Engineer: A proline sits in a loop at this site on isopentenyl-diphosphate delta-isomerase, facing a helical minibinder.

Target: MIMSSQQEKKDYDEEQLRLMEEVCIVVDENDVPLRYGTKKECHLMENINKGLLHRAFSMFIFDEQNRLLLQQRAEEKITFPSLWTNTCCSHPLDVAGERGNTLPEAVEGVKNAAQRKLFHELGIQAKYIPKDKFQFLTRIHYLAPSTGAWGEHEIDYILFFKGKVELDINPNEVQAYKYVTMEELKEMFSDPQYGFTPWFKLICEHFMFKWWQDVDHASKFQDTLIHRC

Starting binder: MSFDDIIRDFRDAVGQMRSYIRYFIRKLRRFASDGDFTRRELRRLLRKFIRYIRRNFRLLRRLFRDARRIYRRRRR

Predicted complex (target, then binder):
């Protein structure tokens, strides 16, 4: 089935279409950079089914009471619209400062990308989220179809940050946010009015509730593995 | 359930509404200065604004009900 040009003509938001031209870091299964690819190329299922894989990050921000900041993705988002997820999910660009060939370089790259996207999506100023307080925990590898021709296939870097932040959401990217306790999140998972992104469900199912019990010492959970989900 | 939880949720709902108002105003100013905007885009923005403001008012009403329940328990 040929969908790409017909799918693009189905009234996608113009700002979101422009973002589809951003360049992602295409990697192999061992997280070794191969080339760049556009966001569009990396998120088409026809390419994902041929093995196309890109680098990404998932940021989890906790407040001083260890409540997790969730966002609801805007309806304008082309992939996984309107679903609830962790604080911020995006990808480093294939540019200086965000690309990395070694794990330490890549971790610095995704931290830079996280600061950029936390500002773009949630209006969080960099001075309130200093990179030296980001904690890299691990990488996960997952593949999940969205709707239509779209999906995700990522090596996803997991980042934690704990601190007070000031929000000014960008409604083109984020339509709601909520700080939740672990118990409140479990209640939301049980409530059919809430839909969640597949990566957030995977992370919670395998890791998040364990990590959440000791956010202040999250570094003890760090590893250098790629967990295949 | 505590008053602190209700106050935080109330503050978050107001904050979200403020972000929508700022966004809508910024988009209207861009349309006014652009000279090349569409009525369809304006209607889409208005519908989105109204929908999300209504959602936050519903949340505020729920928070008032929760606060009344806590108040009633404290009076016994």
């Amino acid at each position: 089935m040929i969908m790409s040009s017909q799918q693009e003509k189905k009234d996608y938001d113009e700002e979101q279409l422009r973002l589809m031209e951003e360049v992602c870091i295409v990697v192999d299964e061992n997280d070794v950079p191969l080339r760049y690819g556009t966001k569009k190329e990396c998120h088409l299922m026809e390419n994902i089914n041929k093995g196309l894989l890109h680098r990404a990050f998932s940021m989890f921000i906790f407040d001083e009471q260890n409540r997790l900041l969730l966002q609801q993705r805007a309806e304008e988002k082309i992939t996984f619209p309107s679903l609830w997820t962790n604080t911020c999910c995006s990808h480093p660009l294939d540019v200086a400062g965000e690309r990395g060939n070694t794990l330490p370089e890549a971790v610095e790259g995704v931290k830079n990308a996280a600061q950029r996207k936390l500002f773009h999506e949630l209006g969080i100023q960099a001075k309130y989220i200093p990179k030296d307080k980001f904690q890299f925990l691990t990488r996960i590898h997952y593949l999940a179809p969205s709707t239509g021709a779209w999906g995700e296939h990522e090596i996803d870097y997991i980042l934690f940050f704990k601190g007070k932040v000031e929000l000014d959401i960008n409604p083109n990217e984020v339509q709601a946010y909520k700080y939740v306790t672990m118990e409140e999140l479990k209640e939301m998972f049980s409530d059919p009015q809430y839909g969640f992104t597949p990566w957030f469900k995977l992370i919670c199912e395998h890791f998040m509730f364990k990590w959440w019990q000791d956010v202040d010492h999250a570094s003890k959970f760090q590893d250098t593995l790629i967990h295949r989900c | 359930m505590s008053f602190d939880d209700i106050i935080r949720d109330f503050r978050d709902a107001v904050g979200q509404m403020r972000s929508y108002i700022r966004y809508f105003i910024r988009k209207l100013r861009r349309f006014a200065s652009d000279g090349d905007f569409t009525r369809r885009e304006l209607r889409r923005l208005l519908r989105k604004f109204i929908r999300y403001i209504r959602r936050n008012f519903r949340l505020l009403r729920r928070l008032f009900r929760d606060a009344r329940r806590i108040y009633r328990r404290r009076r016994r």

Analyst: That is the target's P171, lying between its acidic D168 and a strand carrying Q175 through Y179. Every structure here, like every gain or loss, is computed rather than measured.

Engineer: Binder D9 grazes target K178, and Y20 rests on target P171 and Q175. Estimate whether D9Q+Y20H improves, impairs, or maintains binding.

Analyst: Likely improves, making this the running best. H20 still meets P171 and adds a hydrogen bond to Q175's backbone, while binder D12 gains one to target Y177. Q9 has no lasting contact, so histidine looks the likelier contributor, though neither swap is isolated.

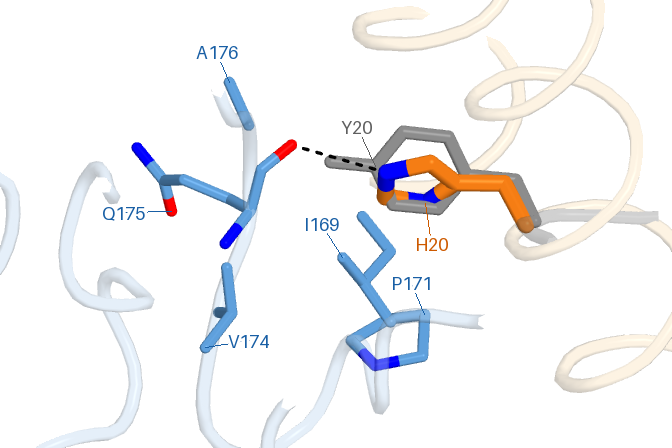
Y20H beside target P171 and Q175, with the old side chain gray, the new one orange and target residues blue. Here and below, any dashes link polar atoms that lie close in one sampled model; the text goes by what most predictions agree on, which may be fewer bonds.

Engineer: Binder Q16 hydrogen-bonds to target Y177's backbone; F37 and R76 lack steady partners. Is Q16I+F37Y+R76Q predicted to bind weaker than the running best, or stronger?

Analyst: Weaker, most likely. I16 lies against target I169, A176 and Y177, but its side chain cannot hydrogen-bond. Binder D5, D12 and H20 also lose polar links, which may outweigh the packing.

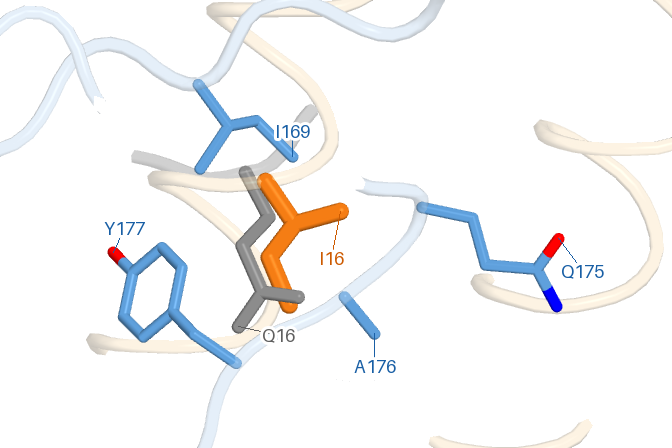
Q16I near target I169, A176 and Y177.

Engineer: Binder D4 has no steady contact, and Y23 covers target P171 and N172. Is D4E+Y23W something I'd regret ordering?

Analyst: Probably; predicted binding gets worse. E4 stays unengaged, and W23 keeps only P171. The larger ring may fit this loop less well.

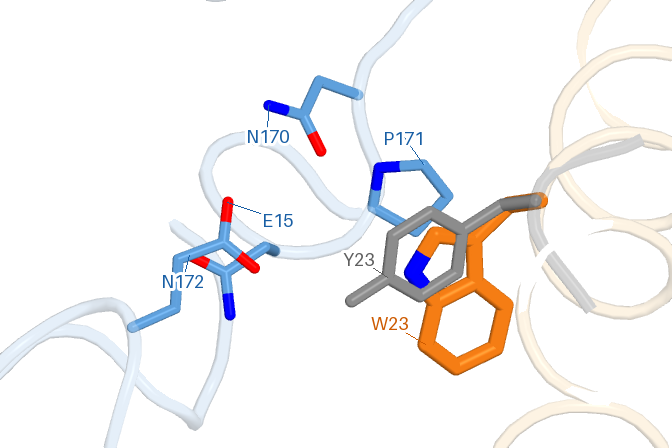
Y23W near target P171 and N172.

Engineer: Binder R11 is unengaged, while Y52 packs against and hydrogen-bonds to target Q175. What is your estimate for R11E+Y52L?

Analyst: It likely impairs binding. E11 finds no partner, and L52 only brushes Q175, plausibly because leucine lacks tyrosine's reach and hydroxyl.

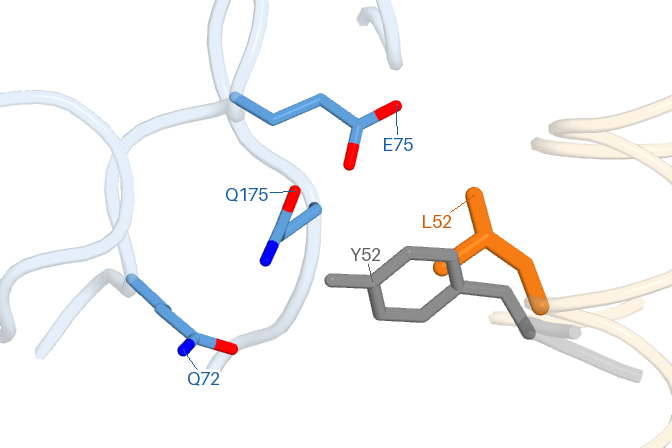
Y52L near target E75 and Q175.

Engineer: Binder D12 bonds to target Y177, Y23 covers the proline loop, and E41 is free. Is D12A+Y23H+E41N expected to be weaker or stronger?

Analyst: Weaker, most likely. A12 touches Y177 without the hydrogen bond, H23 keeps target P171 but loses N172, and N41 remains free. Either loss could contribute.

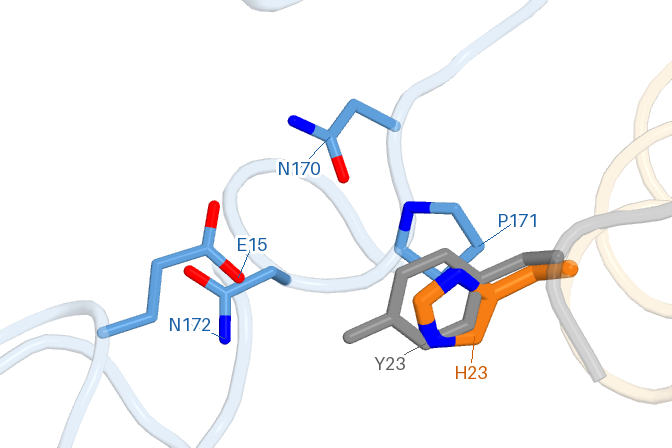
Y23H near target P171 and N172.

Engineer: Binder S19 hydrogen-bonds to target D168 and I169's backbone. Binder K48 pairs with target E76 and bonds to P171's backbone. Would I regret S19W+K48W?

Analyst: Probably; predicted binding gets much worse. No reliable bound arrangement emerges, so the new contacts are unknown. Two bulky rings may be unable to fit where polar side chains sat.

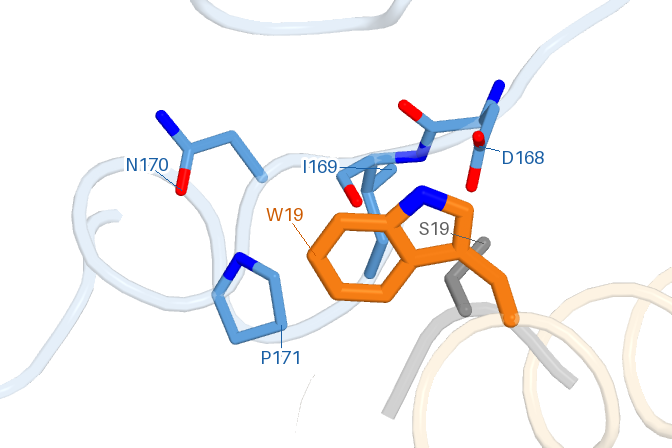
S19W overlaid on the earlier design's pose, near target D168 and I169.

Engineer: Estimate the effect of D12L+S19A+E41Y, replacing the binder's Y177-bonding aspartate, that serine and the free glutamate.

Analyst: It likely impairs binding. L12 meets target Y177 and Y179, A19 meets target P171, and Y41 bonds to target D13. These gains perhaps cannot repay the serine's lost hydrogen bonds.

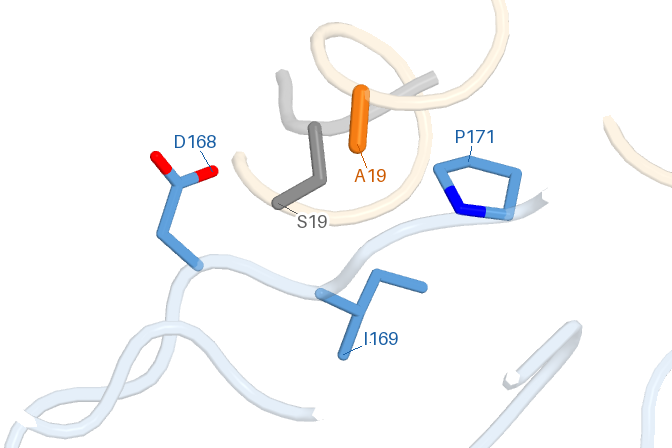
S19A near target D168, I169 and P171.

Engineer: Binder R22 forms a salt bridge with target D168, also S19's partner, while D12 holds target Y177. Is D12F+S19V+R22Y predicted to bind weaker or stronger?

Analyst: Much weaker, most likely, with no dependable placement. Removing both partners of D168 is a plausible cause.

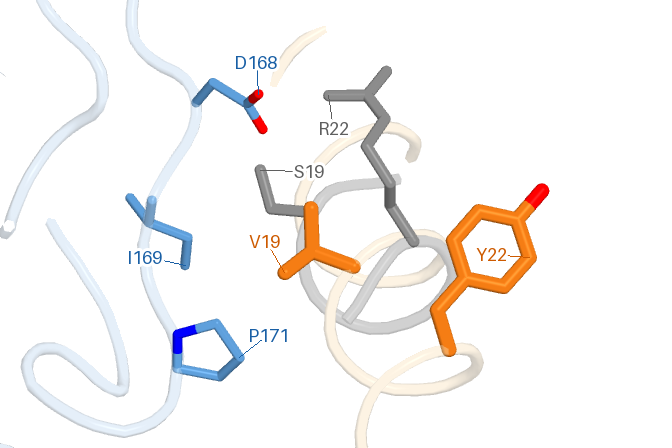
S19V+R22Y near target D168, I169 and P171.

Engineer: Binder Q16, K27 and Y52 engage target Y177, E15 and Q175, respectively. Would I regret ordering Q16H+K27F+Y52Q?

Analyst: Probably; modelled binding gets worse. H16 preserves the backbone bond, but F27 loses the E15 salt bridge and Q52 hardly reaches Q175. Those losses may explain it.

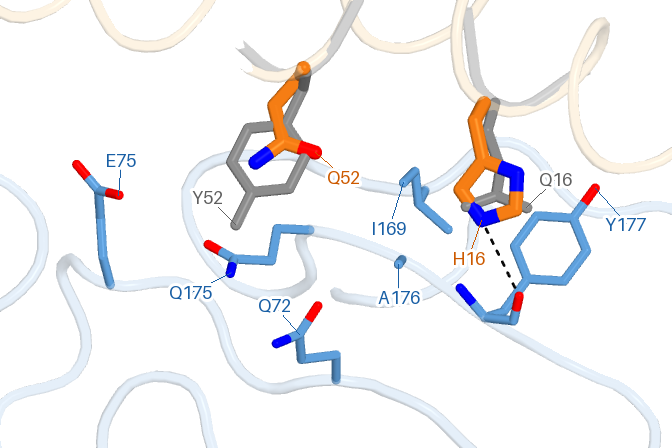
Q16H+Y52Q near target Q175, A176 and Y177.

Engineer: Binder S19 and R22 hold target D168, and Y23 covers target P171. How do you expect S19W+R22K+Y23N to affect binding?

Analyst: It likely impairs it severely, leaving the binder's position uncertain. Lysine retains the charge, so crowding at 19 or losing the ring at 23 seems more suspect.

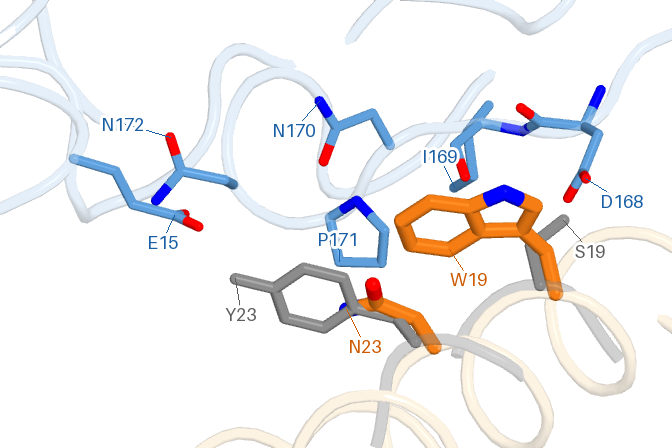
S19W+Y23N overlaid on the earlier design's pose, near target D168 and P171.

Engineer: Binder H20 bonds to target Q175's backbone, R55 bonds to target Q72, and E41 is free. Is H20W+E41R+R55H modelled as weaker or stronger?

Analyst: Much weaker, most likely. W20 retains histidine's contacts, R41 grazes target E14, and H55 loses Q72. The contacts don't readily explain so large a drop.

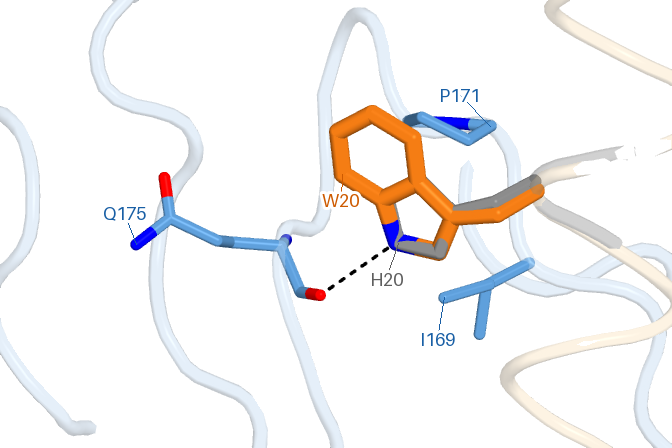
H20W near target P171 and Q175.

Engineer: R22V+Y23R+E41R replaces the binder's bridge to target D168, its tyrosine on target P171 and the free glutamate. Would I regret it?

Analyst: Probably; expected binding falls sharply, and no trustworthy complex emerges. Losing a salt bridge and an aromatic contact together may loosen the hold on this loop.

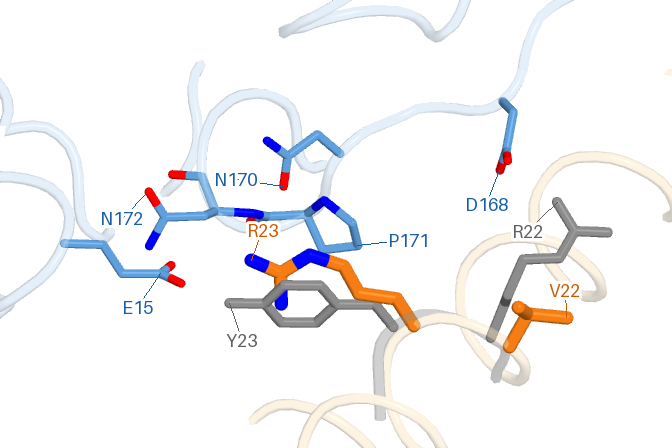
R22V+Y23R overlaid on the earlier design's pose, near target D168 and P171.

Engineer: Binder Y23 meets target P171 and N172, and Y52 bonds to target Q175. Is Y23W+Y52L predicted to improve, impair, or maintain binding?

Analyst: It likely impairs it greatly. Both replacements touch only P171, and binder R55 loses target Q72. Each swap appeared in a milder setback, suggesting their costs accumulate.

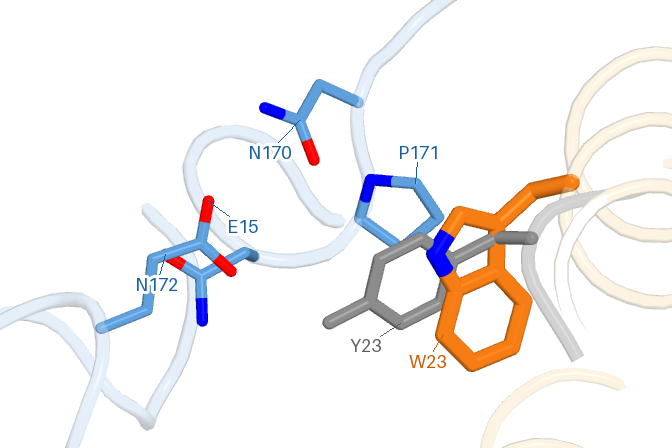
Y23W near target N170, P171 and N172.

Engineer: Binder D5 pairs with target R67, and S19 bonds to target D168 and I169. Is D5S+S19N expected to be weaker or stronger?

Analyst: Much weaker, most likely. S5 loses the salt bridge and just brushes target E184. N19 touches serine's partners without hydrogen bonds, so polarity alone may not suffice there.

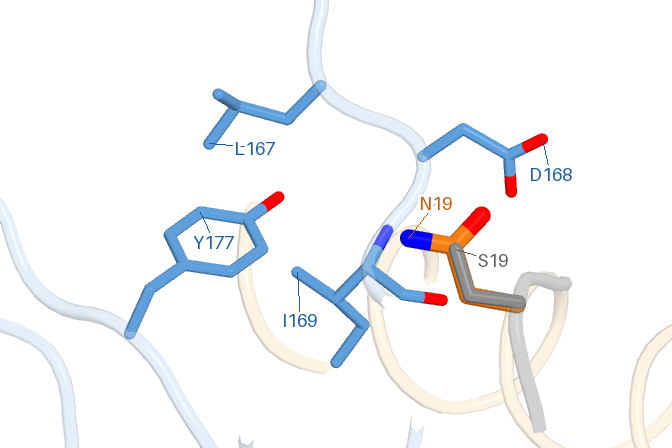
S19N near target D168 and I169.

Engineer: Binder Q16 holds target Y177, Y23 covers target P171, and K48 links target E76 and P171. Is Q16H+Y23I+K48R an order I'd regret?

Analyst: Probably; computed binding is far worse, with no credible placement to inspect. Isoleucine may not substitute for the ring, or arginine for lysine's compact tip, but this round cannot separate them.

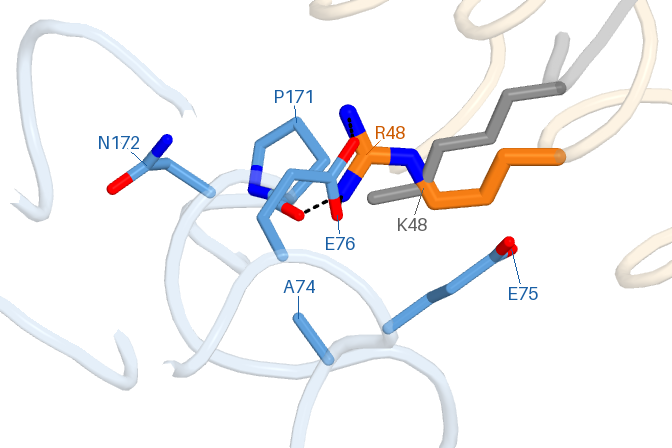
K48R near target E75, E76 and P171.

Engineer: Binder D5 pairs with target R67, Q16 bonds to target Y177's backbone, and R55 bonds to target Q72. Estimate the effect of D5S+Q16T+R55K.

Analyst: It likely improves binding, and becomes the running best. S5 hydrogen-bonds to target E184, T16 rests on target A176, and K55 skims Q72. Binder D4 takes over the R67 bridge, and R8 gains packing and a backbone bond with target Y179. That rearrangement may offset the lost bonds, though no single swap earns the credit. Since D5S appears here too, S19N looks the likelier culprit in their shared round.

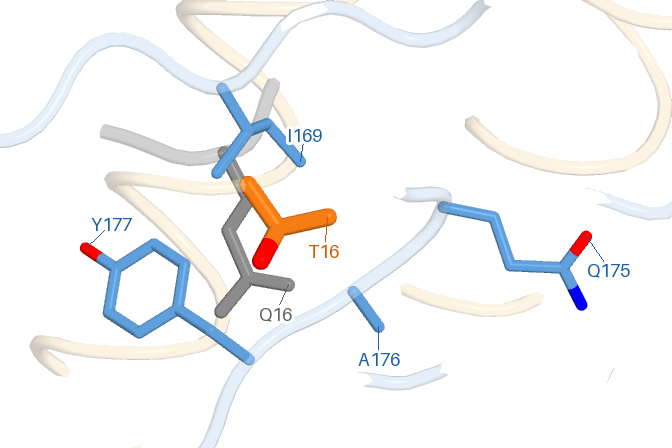
Q16T near target A176 and Y177.

Engineer: Which design is best overall?

Analyst: The one carrying D9Q+Y20H and D5S+Q16T+R55K, predicted to bind far better than the start.

Final binder: MSFDSIIRQFRDAVGTMRSHIRYFIRKLRRFASDGDFTRRELRRLLRKFIRYIRKNFRLLRRLFRDARRIYRRRRR

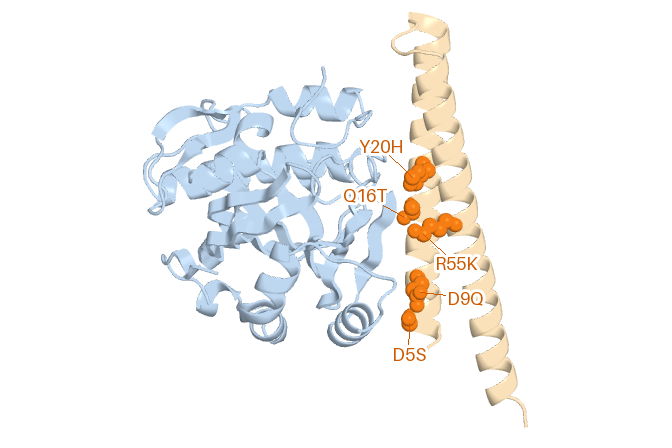
The final complex, with the target pale blue, the binder pale orange and side chains that differ from the start as orange spheres.

Engineer: What does this target want from a binder?

Analyst: The predictions favor a precise polar grip around its proline loop. On the binder, that means small S19 hydrogen-bonding to target D168 and I169, positive R22 beside D168, and the rings of H20 and Y23 against P171. Binder H20 and Y52 also bond to target Q175, while positive K27, K48 and R51 pair with target E15, E76 and E75, respectively.

Along the target's strand, binder R8, D12 and T16 supply packing and bonds to the backbone, with acidic D4 facing target R67 and polar S5 facing target E184. The hydrogen bonds to target Y177 and Q72 appear dispensable when others form.

Because the swaps come in groups, the cautions are inferences: avoid replacing the binder's serine at 19, trading away its tyrosines at 23 and 52, or exchanging its salt bridges for hydrophobic bulk.